The target is a vertebrate protein containing the N-terminal domain of the glucosidase II beta subunit. Its binding site combines a short helix with neighbouring loops and strands, placing hydrophobic side chains among charged ones.

Target sequence: MRFHIITAAFLWAAFVESRKIRGISSSYKRFYRERKSFLCIDGSKMIPFEQVNDDYCDCADGSDEPGTSACPRGRFYCTNLGFRPHYIPSSRVNDGICDCCDASDEYNSHARCQNTCWNLGQKERAYVEGQMKTLDEGLRLKQQLIEDGVLLWREKQQKL

The starting design is an 87-residue minibinder: SSEEEKEAMIKMLVEMADDLKEILELIDEVESSGEPPSEEVQEIITMGENFLRVAKKHMSEENFKEFLEKVKNGELTEEVVKRLASN

In silico complex, binder last:
């Protein structure tokens, strides 16, 4: 019985502590680790941690609301696994428009966004691959033209 | 109040001690490498420096130097931060 209670408490604490904060990149995760207080990322103000993503703007830099539209200066991080991450203005969160290809910006709206990131990433990967092939072909052609130019130059030197 | 804000700052810095140590190690690594950091690493360092600036506001220059040493050594405790931020 004691092992089950300890195990359950540990799993519950790990679940609560691992609860993801919406709209942050992984590099920012340490600054949003659950604590008693949250410091606005610009260092300007300290608020209770439960006010993070509470849909009320407390930080002037918008850092307390990375996952809502509450702060005018806020930005939401689209992780977009399989494509590329980018920020959108917080005003686009739950606005009924699918701005993140992973659909993460429309978690509490009537929009039915689908995750299109892998498809988008394949198009970009195909484009980059094509550019690399063209560059490689151009480098080979340049090398051939250099060799041909050297041969022509040698022929002209000999006829003199 | 200012006293409640100071207590909250002290607890936050102690809670972040391991993260601040990692950021100081990143700063040292970037400086010793001689290469510019990636954009992501630069952002982490910049954000970490803002947290350190909050501590600096409550400390003398001498006490802030000791604060950084305690962070680097993994010796930051609530009692240490209270002492350093007291004047």
């Amino acid at each position: 019985m004691r092992f089950h209670i300890i195990t359950a408490a540990f799993l519950w604490a790990a679940f609560v502590e691992s609860r993801k904060i919406r709209g942050i990149s992984s590099s920012y995760k340490r600054f949003y680790r659950e604590r008693k207080s949250f410091l606005c990322i610009d260092g300007s103000k300290m608020i209770p941690f439960e006010q993070v993503n509470d849909d009320y703007c407390d930080c002037a830099d918008g850092s307390d609301e990375p996952g809502t539209s509450a702060c005018p200066r806020g930005r939401f991080y689209c992780t977009n696994l399989g494509f590329r991450p980018h920020y959108i203005p917080s005003s686009r969160v739950n606005d009924g428009i699918c701005d993140c290809c992973d659909a993460s910006d429309e978690y509490n709206s009537h929009a039915r966004c689908q995750n299109t990131c892998w498809n988008l990433g394949q198009k970009e990967r195909a484009y980059v691959e094509g550019q690399m092939k063209t560059l490689d072909e151009g480098l080979r052609l340049k090398q051939q033209l250099i060799e041909d130019g050297v041969l022509l130059w040698r022929e002209k030197q000999q006829k003199l | 109040s200012s006293e409640e804000e100071k207590e909250a700052m002290i607890k936050m810095l102690v809670e972040m001690a391991d993260d601040l140590k990692e950021i100081l190690e990143l700063i040292d690594e970037v400086e010793s490498s001689g290469e510019p950091p990636s954009e992501e690493v630069q952002e982490i360092i910049t954000m970490g420096e803002n947290f350190l600036r909050v501590a600096k506001k409550h400390m003398s220059e001498e006490n802030f130097k000791e604060f950084l040493e305690k962070v680097k050594n993994g010796e930051l405790t609530e009692e240490v931060v209270k002492r350093l931020a007291s004047n």

The binder's first two helices face target residues that include the hydrophobic Phe31, Leu39, Ile41 and Met46, the basic Arg30, Arg33 and Arg35, and the acidic Asp42. All structures and binding effects described here are computed, not measured.

## Step 1: Met12 to tyrosine

Incorporating p.Met12Tyr is predicted to boost affinity greatly over the starting design. On the binder's first helix, Met12 rests against target Leu39 and Met46. Tyrosine keeps both and also reaches target Arg35 and Ser37, suggesting that its broad ring covers this surface better. Elsewhere, binder Asp19 gains a salt bridge to target Arg35, and binder Ile23 meets target Arg30. This variant becomes the working design.

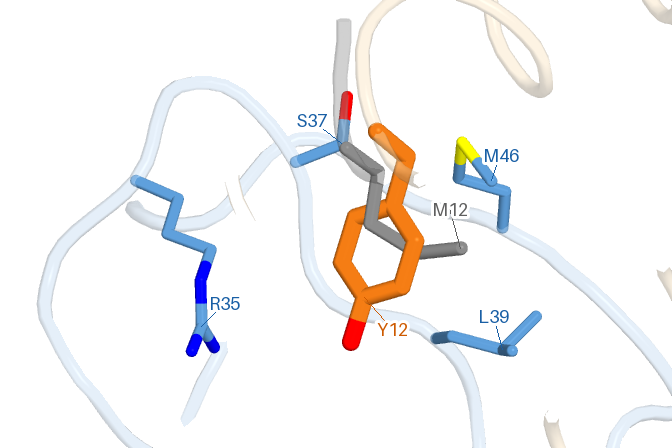
The p.Met12Tyr site, with the old side chain in gray, the new one in orange, and target Arg35, Ser37, Leu39 and Met46 in blue. These views use one predicted model apiece and draw its polar contacts as dashes; the text goes by what most predictions agree on, which may be fewer bonds.

## Step 2: Tyr12 to valine

Next comes p.Tyr12Val, and predicted binding is sharply diminished. The variant cannot be placed reliably on the target, so its contacts are unknown. Valine is probably too short to span the surface that tyrosine, or even methionine, reaches. Tyr12 stays.

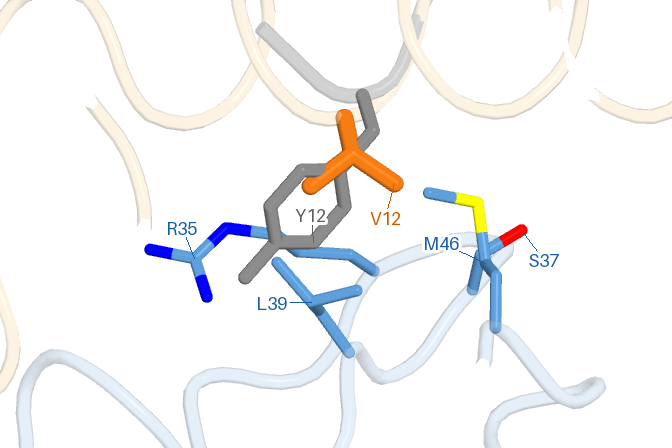
The p.Tyr12Val variant laid onto the earlier pose, beside target Arg35, Ser37, Leu39 and Met46.

## Step 3: Phe51 to isoleucine

Consider p.Phe51Ile, which improves modelled binding. Phe51, on the binder's second helix, touches target Phe31, Leu39 and Ile41, whereas isoleucine touches only Phe31 in this model. Binder Met9 also loses target Met46, and binder Tyr12 loses target Ser37. These losses do not explain the gain, though a smaller side chain may seat the helix more comfortably. Ile51 is carried forward.

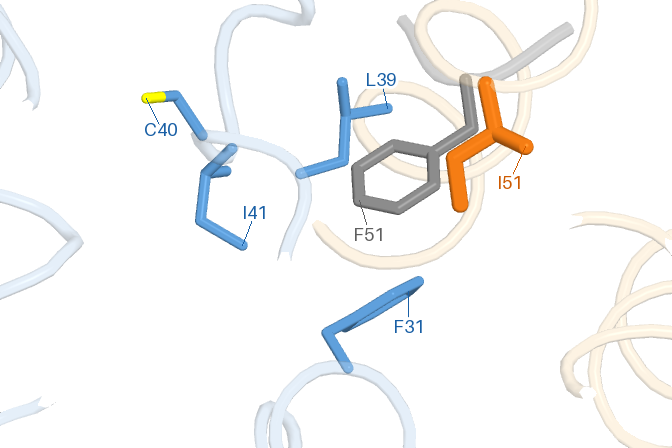
The p.Phe51Ile mutation with target Phe31, Leu39, Cys40 and Ile41.

## Step 4: Met16 to tyrosine

Within the binder's first helix, p.Met16Tyr greatly decreases predicted affinity. Methionine lies against target Phe31 and Arg35. Tyrosine retains both and adds hydrogen bonds to the target backbone at Arg30 and Phe31. Other contacts shift, with binder Tyr12 losing target Arg35 and binder Asp19 trading its packing on target Arg30 for a salt bridge. The rigid ring may disturb the fit more than its new bonds repay, and Met16 is kept.

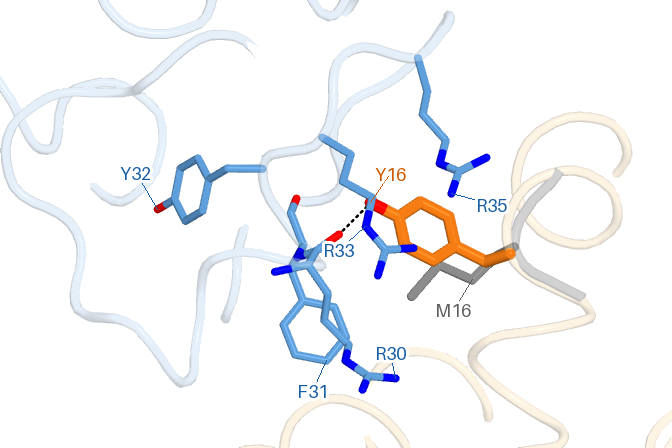
The p.Met16Tyr site, with the old binder laid onto the new pose near target Arg30, Phe31, Tyr32, Arg33 and Arg35.

## Step 5: Ile23 to phenylalanine

The computed outcome for p.Ile23Phe is a far looser binder than the working design. Either side chain at this first-helix position contacts target Arg30 and Phe31, but binder Asp19 swaps a salt bridge with target Arg35 for one with Arg30. Crowding by the larger ring is plausible, although the contacts alone do not account for so large a drop. Ile23 remains.

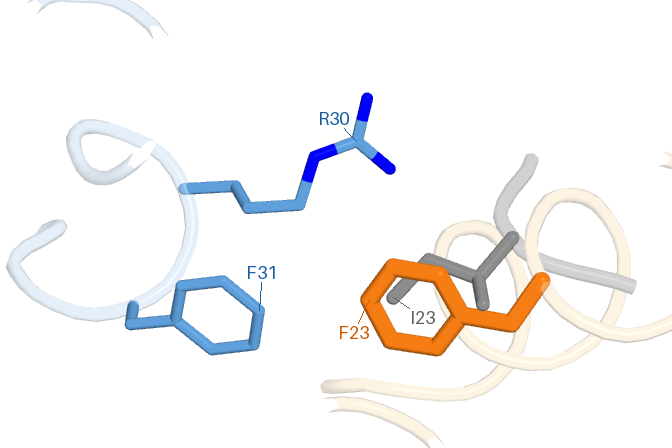
The p.Ile23Phe mutation beside target Arg30 and Phe31.

## Step 6: Glu43 to glutamine

With p.Glu43Gln, the binder is expected to be on par with the working design. Glu43, on the second helix, only grazes target Tyr28, while glutamine settles against it. Removing the charge and gaining this contact bring no clear net benefit, so Glu43 is retained.

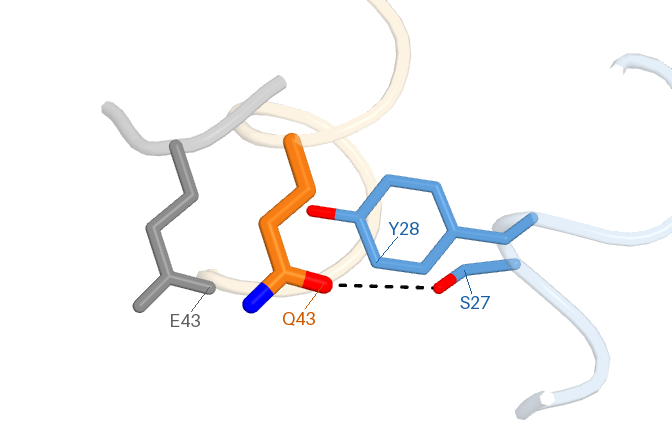
The p.Glu43Gln mutation near target Ser27 and Tyr28.

## Step 7: Met47 to alanine

Incorporating p.Met47Ala is predicted to raise affinity. From the second helix, Met47 reaches target Tyr28, Phe31 and Ile41, while alanine touches only Phe31. However, binder Ile44, a helical turn away, now meets target Tyr28 and Phe31. Trimming the methionine may make room for this neighbour, and alanine also suits a helix. Ala47 joins the working design.

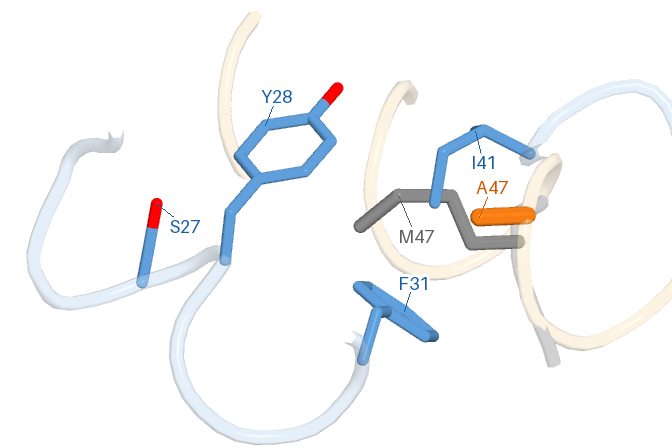
The p.Met47Ala mutation with target Ser27, Tyr28, Phe31 and Ile41.

## Step 8: Glu22 to aspartate

Here the mutation is p.Glu22Asp, and predicted binding is essentially unaffected. In the working design, Glu22 on the first helix only brushes target Arg30, and the shorter aspartate makes no lasting target contact. There seems to be little to lose here. Glu22 stays.

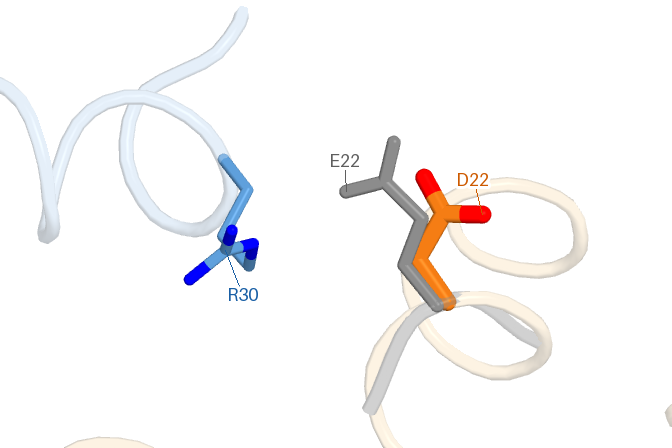
The p.Glu22Asp mutation and target Arg30.

## Step 9: Asp19 to glutamate

Consider p.Asp19Glu, which leaves modelled binding about where it was. Both acids reach from the first helix to form salt bridges with target Arg33 and Arg35 and to lie against Arg30. Glutamate gives up packing on Arg33, while binder Glu15 gains a backbone hydrogen bond with that target residue. The preserved charge pairing probably matters more than side-chain length. Asp19 is kept.

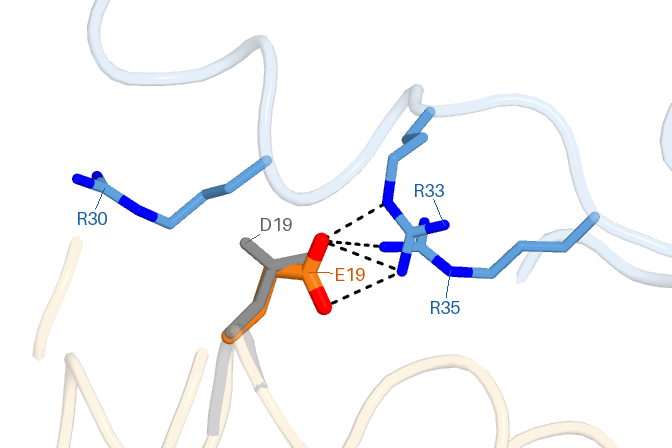
The p.Asp19Glu mutation among target Arg30, Arg33 and Arg35.

## Step 10: Glu15 to arginine

In the binder's first helix, p.Glu15Arg decreases predicted affinity by a wide margin. Glu15 rests on target Arg35 and hydrogen-bonds to the backbone of target Lys36. The arginine variant yields no trustworthy bound arrangement. Repulsion is a reasonable inference, since the mutation brings a long, positive side chain to an already basic loop. Glu15 remains.

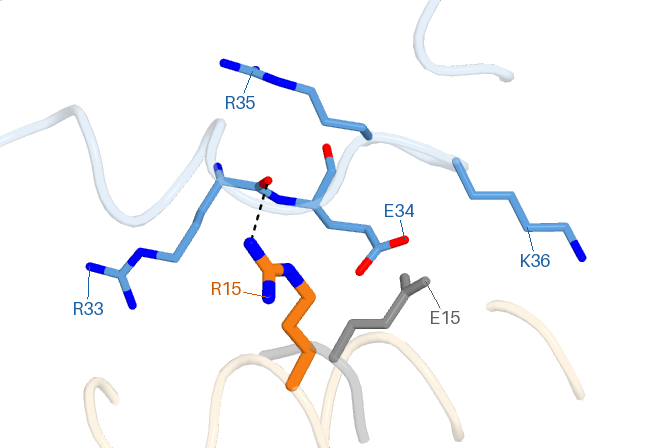
The p.Glu15Arg site with target Arg33, Glu34, Arg35 and Lys36.

## Step 11: Ile44 to threonine

For p.Ile44Thr, the computed outcome is a binder level with the working design. Ile44, on the second helix, contacts target Ser27, Tyr28, Arg30 and Phe31. Threonine keeps Phe31 and hydrogen-bonds to the Ser27 backbone. Binder Glu43 gains packing on target Tyr28, while binder Glu40 loses target Ser27 and binder Glu15 loses its bond to target Lys36. The gains and losses may roughly cancel, and Ile44 is retained.

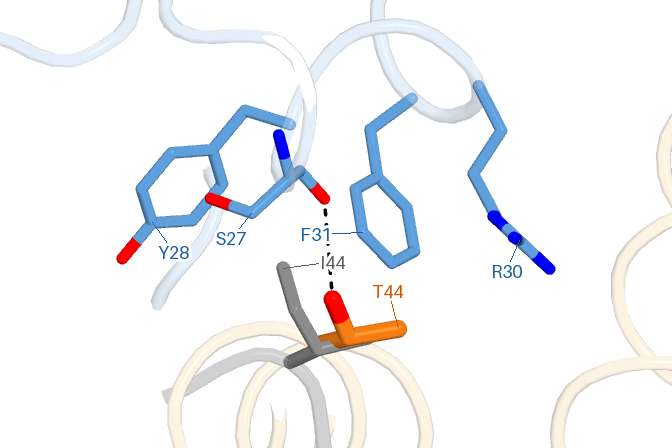
The p.Ile44Thr mutation with target Ser27, Tyr28, Arg30 and Phe31.

## Step 12: Glu15 to threonine

A binder carrying p.Glu15Thr is expected to roughly match the working design. Threonine still lies against target Arg35 and hydrogen-bonds to it, replacing glutamate's bond to the target Lys36 backbone. Binder Asp19 loses its packing on target Arg33. A negative charge therefore appears optional at binder position 15, though Glu15 stays.

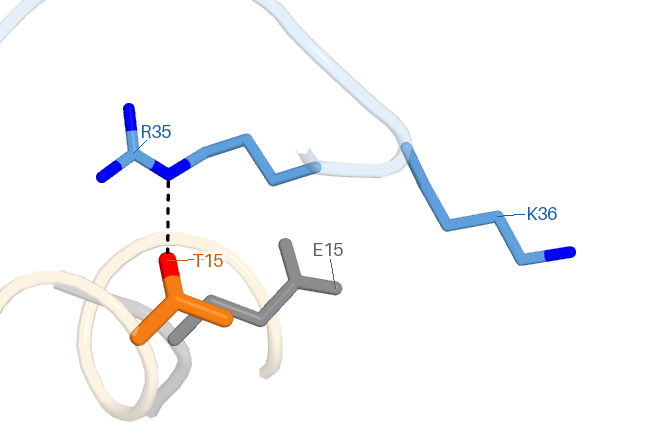
The p.Glu15Thr mutation beside target Arg35 and Lys36.

## Step 13: Arg53 to lysine

Incorporating p.Arg53Lys is not predicted to alter affinity appreciably. Arg53, on the second helix, donates a hydrogen bond to the backbone of target Asp42. Lysine keeps the positive charge but finds no stable partner on the target, suggesting that this bond contributes little. Arg53 is kept.

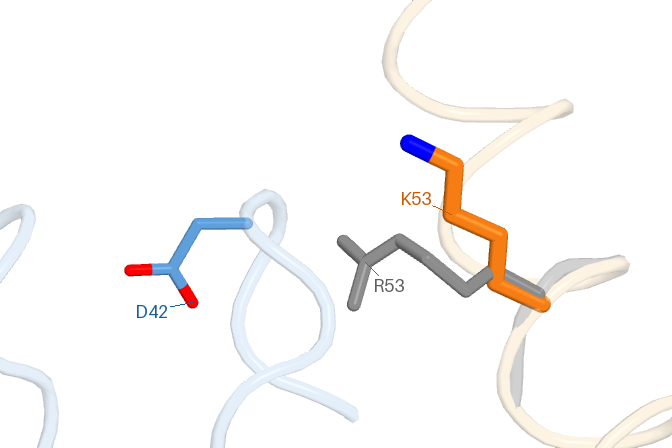
The p.Arg53Lys mutation near target Asp42.

## Step 14: Asn50 to serine

Next is p.Asn50Ser, and modelled binding is largely unaffected. Asn50, on the second helix, hydrogen-bonds to the backbone of target Ile41 and sits against target Asp42. The smaller serine keeps only the Asp42 contact, so the hydrogen bond looks dispensable with this neutral replacement. Asn50 remains.

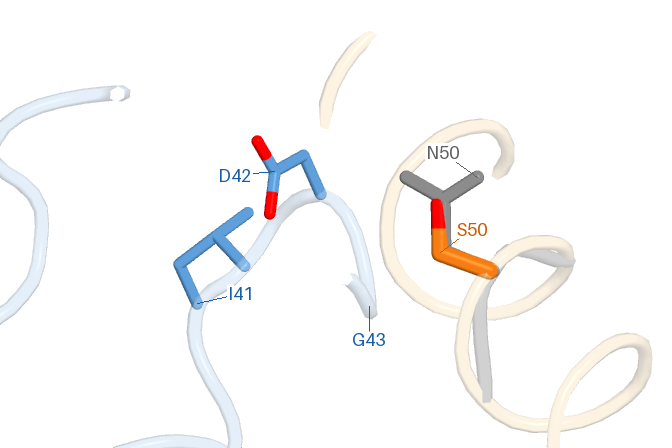
The p.Asn50Ser mutation with target Ile41, Asp42 and Gly43.

## Step 15: Arg53 to methionine

Consider p.Arg53Met, which makes little difference to predicted binding. Methionine gives up both the positive charge and the bond to the target Asp42 backbone, and forms no persistent contact in their place. Together with the lysine result, this points to a tolerant position. Arg53 stays.

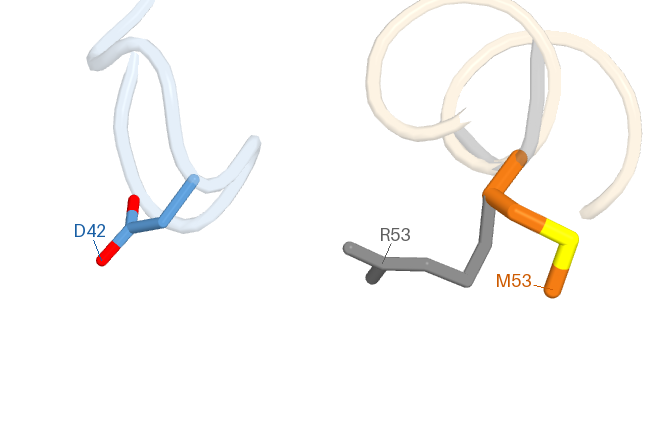
The p.Arg53Met mutation and target Asp42.

## Step 16: Ile51 to valine

Within the binder, p.Ile51Val leaves computed affinity about the same. In the current working design, Ile51 touches target Phe31 and Leu39, while valine reaches only Leu39. Given the earlier comparison with phenylalanine, a compact, branched hydrophobic residue seems sufficient here. Ile51 is retained.

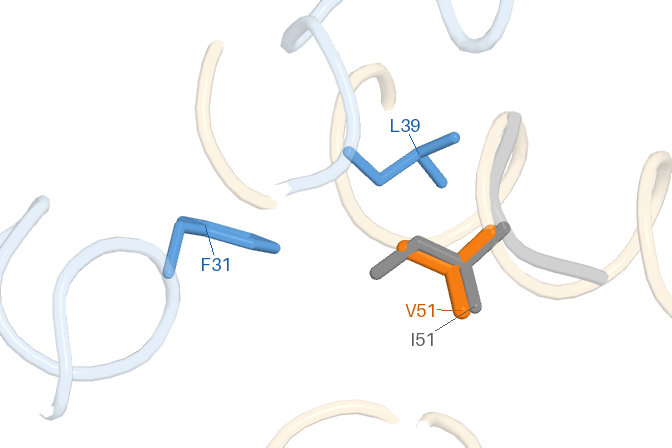
The p.Ile51Val mutation beside target Phe31 and Leu39.

## Step 17: Glu15 to aspartate

The predicted outcome for p.Glu15Asp is a binder on par with the working design. The shorter acid scarcely reaches target Arg35 and lacks the bond to the target Lys36 backbone. Binder Asp19 also loses its salt bridge to target Arg35 and its packing on Arg33. These particular contacts apparently can go at little cost. Glu15 is kept.

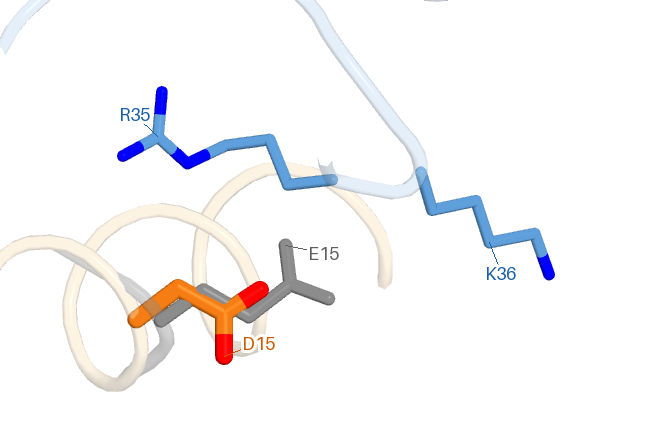
The p.Glu15Asp mutation with target Arg35 and Lys36.

## Step 18: Asn50 to aspartate

With p.Asn50Asp, the binder is expected to bind more weakly than the working design. Aspartate stays against target Asp42 but loses the hydrogen bond to the target Ile41 backbone. Binder Val54 also loses target Leu39, and binder Glu15 loses its bond to target Lys36. Because serine sheds the same Ile41 bond without penalty, the likelier cause is a negative charge placed beside target Asp42. Asn50 stays.

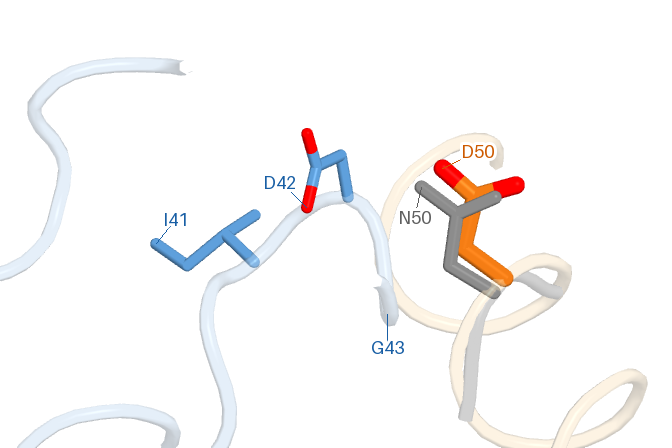
The p.Asn50Asp mutation near target Ile41, Asp42 and Gly43.

## What this target wants from a binder

The best design in the series carries p.Met12Tyr + p.Met47Ala + p.Phe51Ile. It is predicted to bind far better than the starting design, and its interface is modelled with confidence.

Final sequence: SSEEEKEAMIKYLVEMADDLKEILELIDEVESSGEPPSEEVQEIITAGENILRVAKKHMSEENFKEFLEKVKNGELTEEVVKRLASN

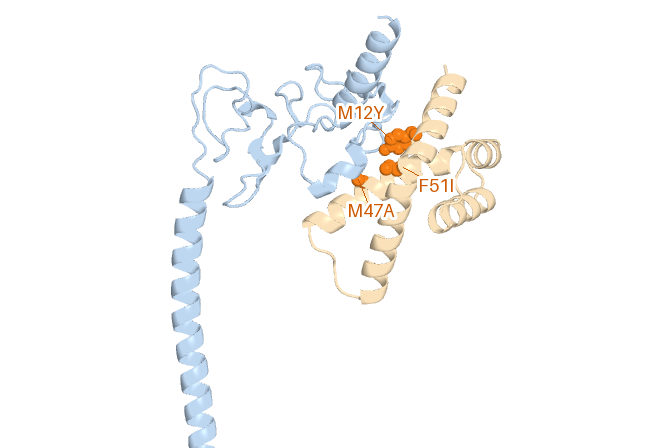
The whole final complex, with the target in pale blue, the binder in pale orange, and the side chains that differ from the start as orange spheres.

On the binder's first helix, the predictions favor tyrosine at position 12, spanning target Arg35, Leu39 and Met46. Methionine does much less well there, as does valine. Beside target Phe31, they favor methionine at binder position 16 and isoleucine at 23 over the aromatic replacements tried. Either aspartate or glutamate at binder position 19 pairs with target Arg33 and Arg35. Binder position 15 accepts either acid or threonine, but arginine is strongly disfavored next to that basic loop.

On the second helix, the predictions favor compact hydrophobic side chains around target Phe31 and Leu39: alanine at binder position 47 and isoleucine or valine at 51, with isoleucine or threonine at 44. Binder position 50 does better with neutral asparagine or serine than with an acid facing target Asp42. Binder positions 22, 43 and 53 tolerate the replacements tried.

Overall, the predictions favor a broad ring over target Leu39 and Met46, restrained bulk around target Phe31, and no new like charges facing target Arg35 or Asp42.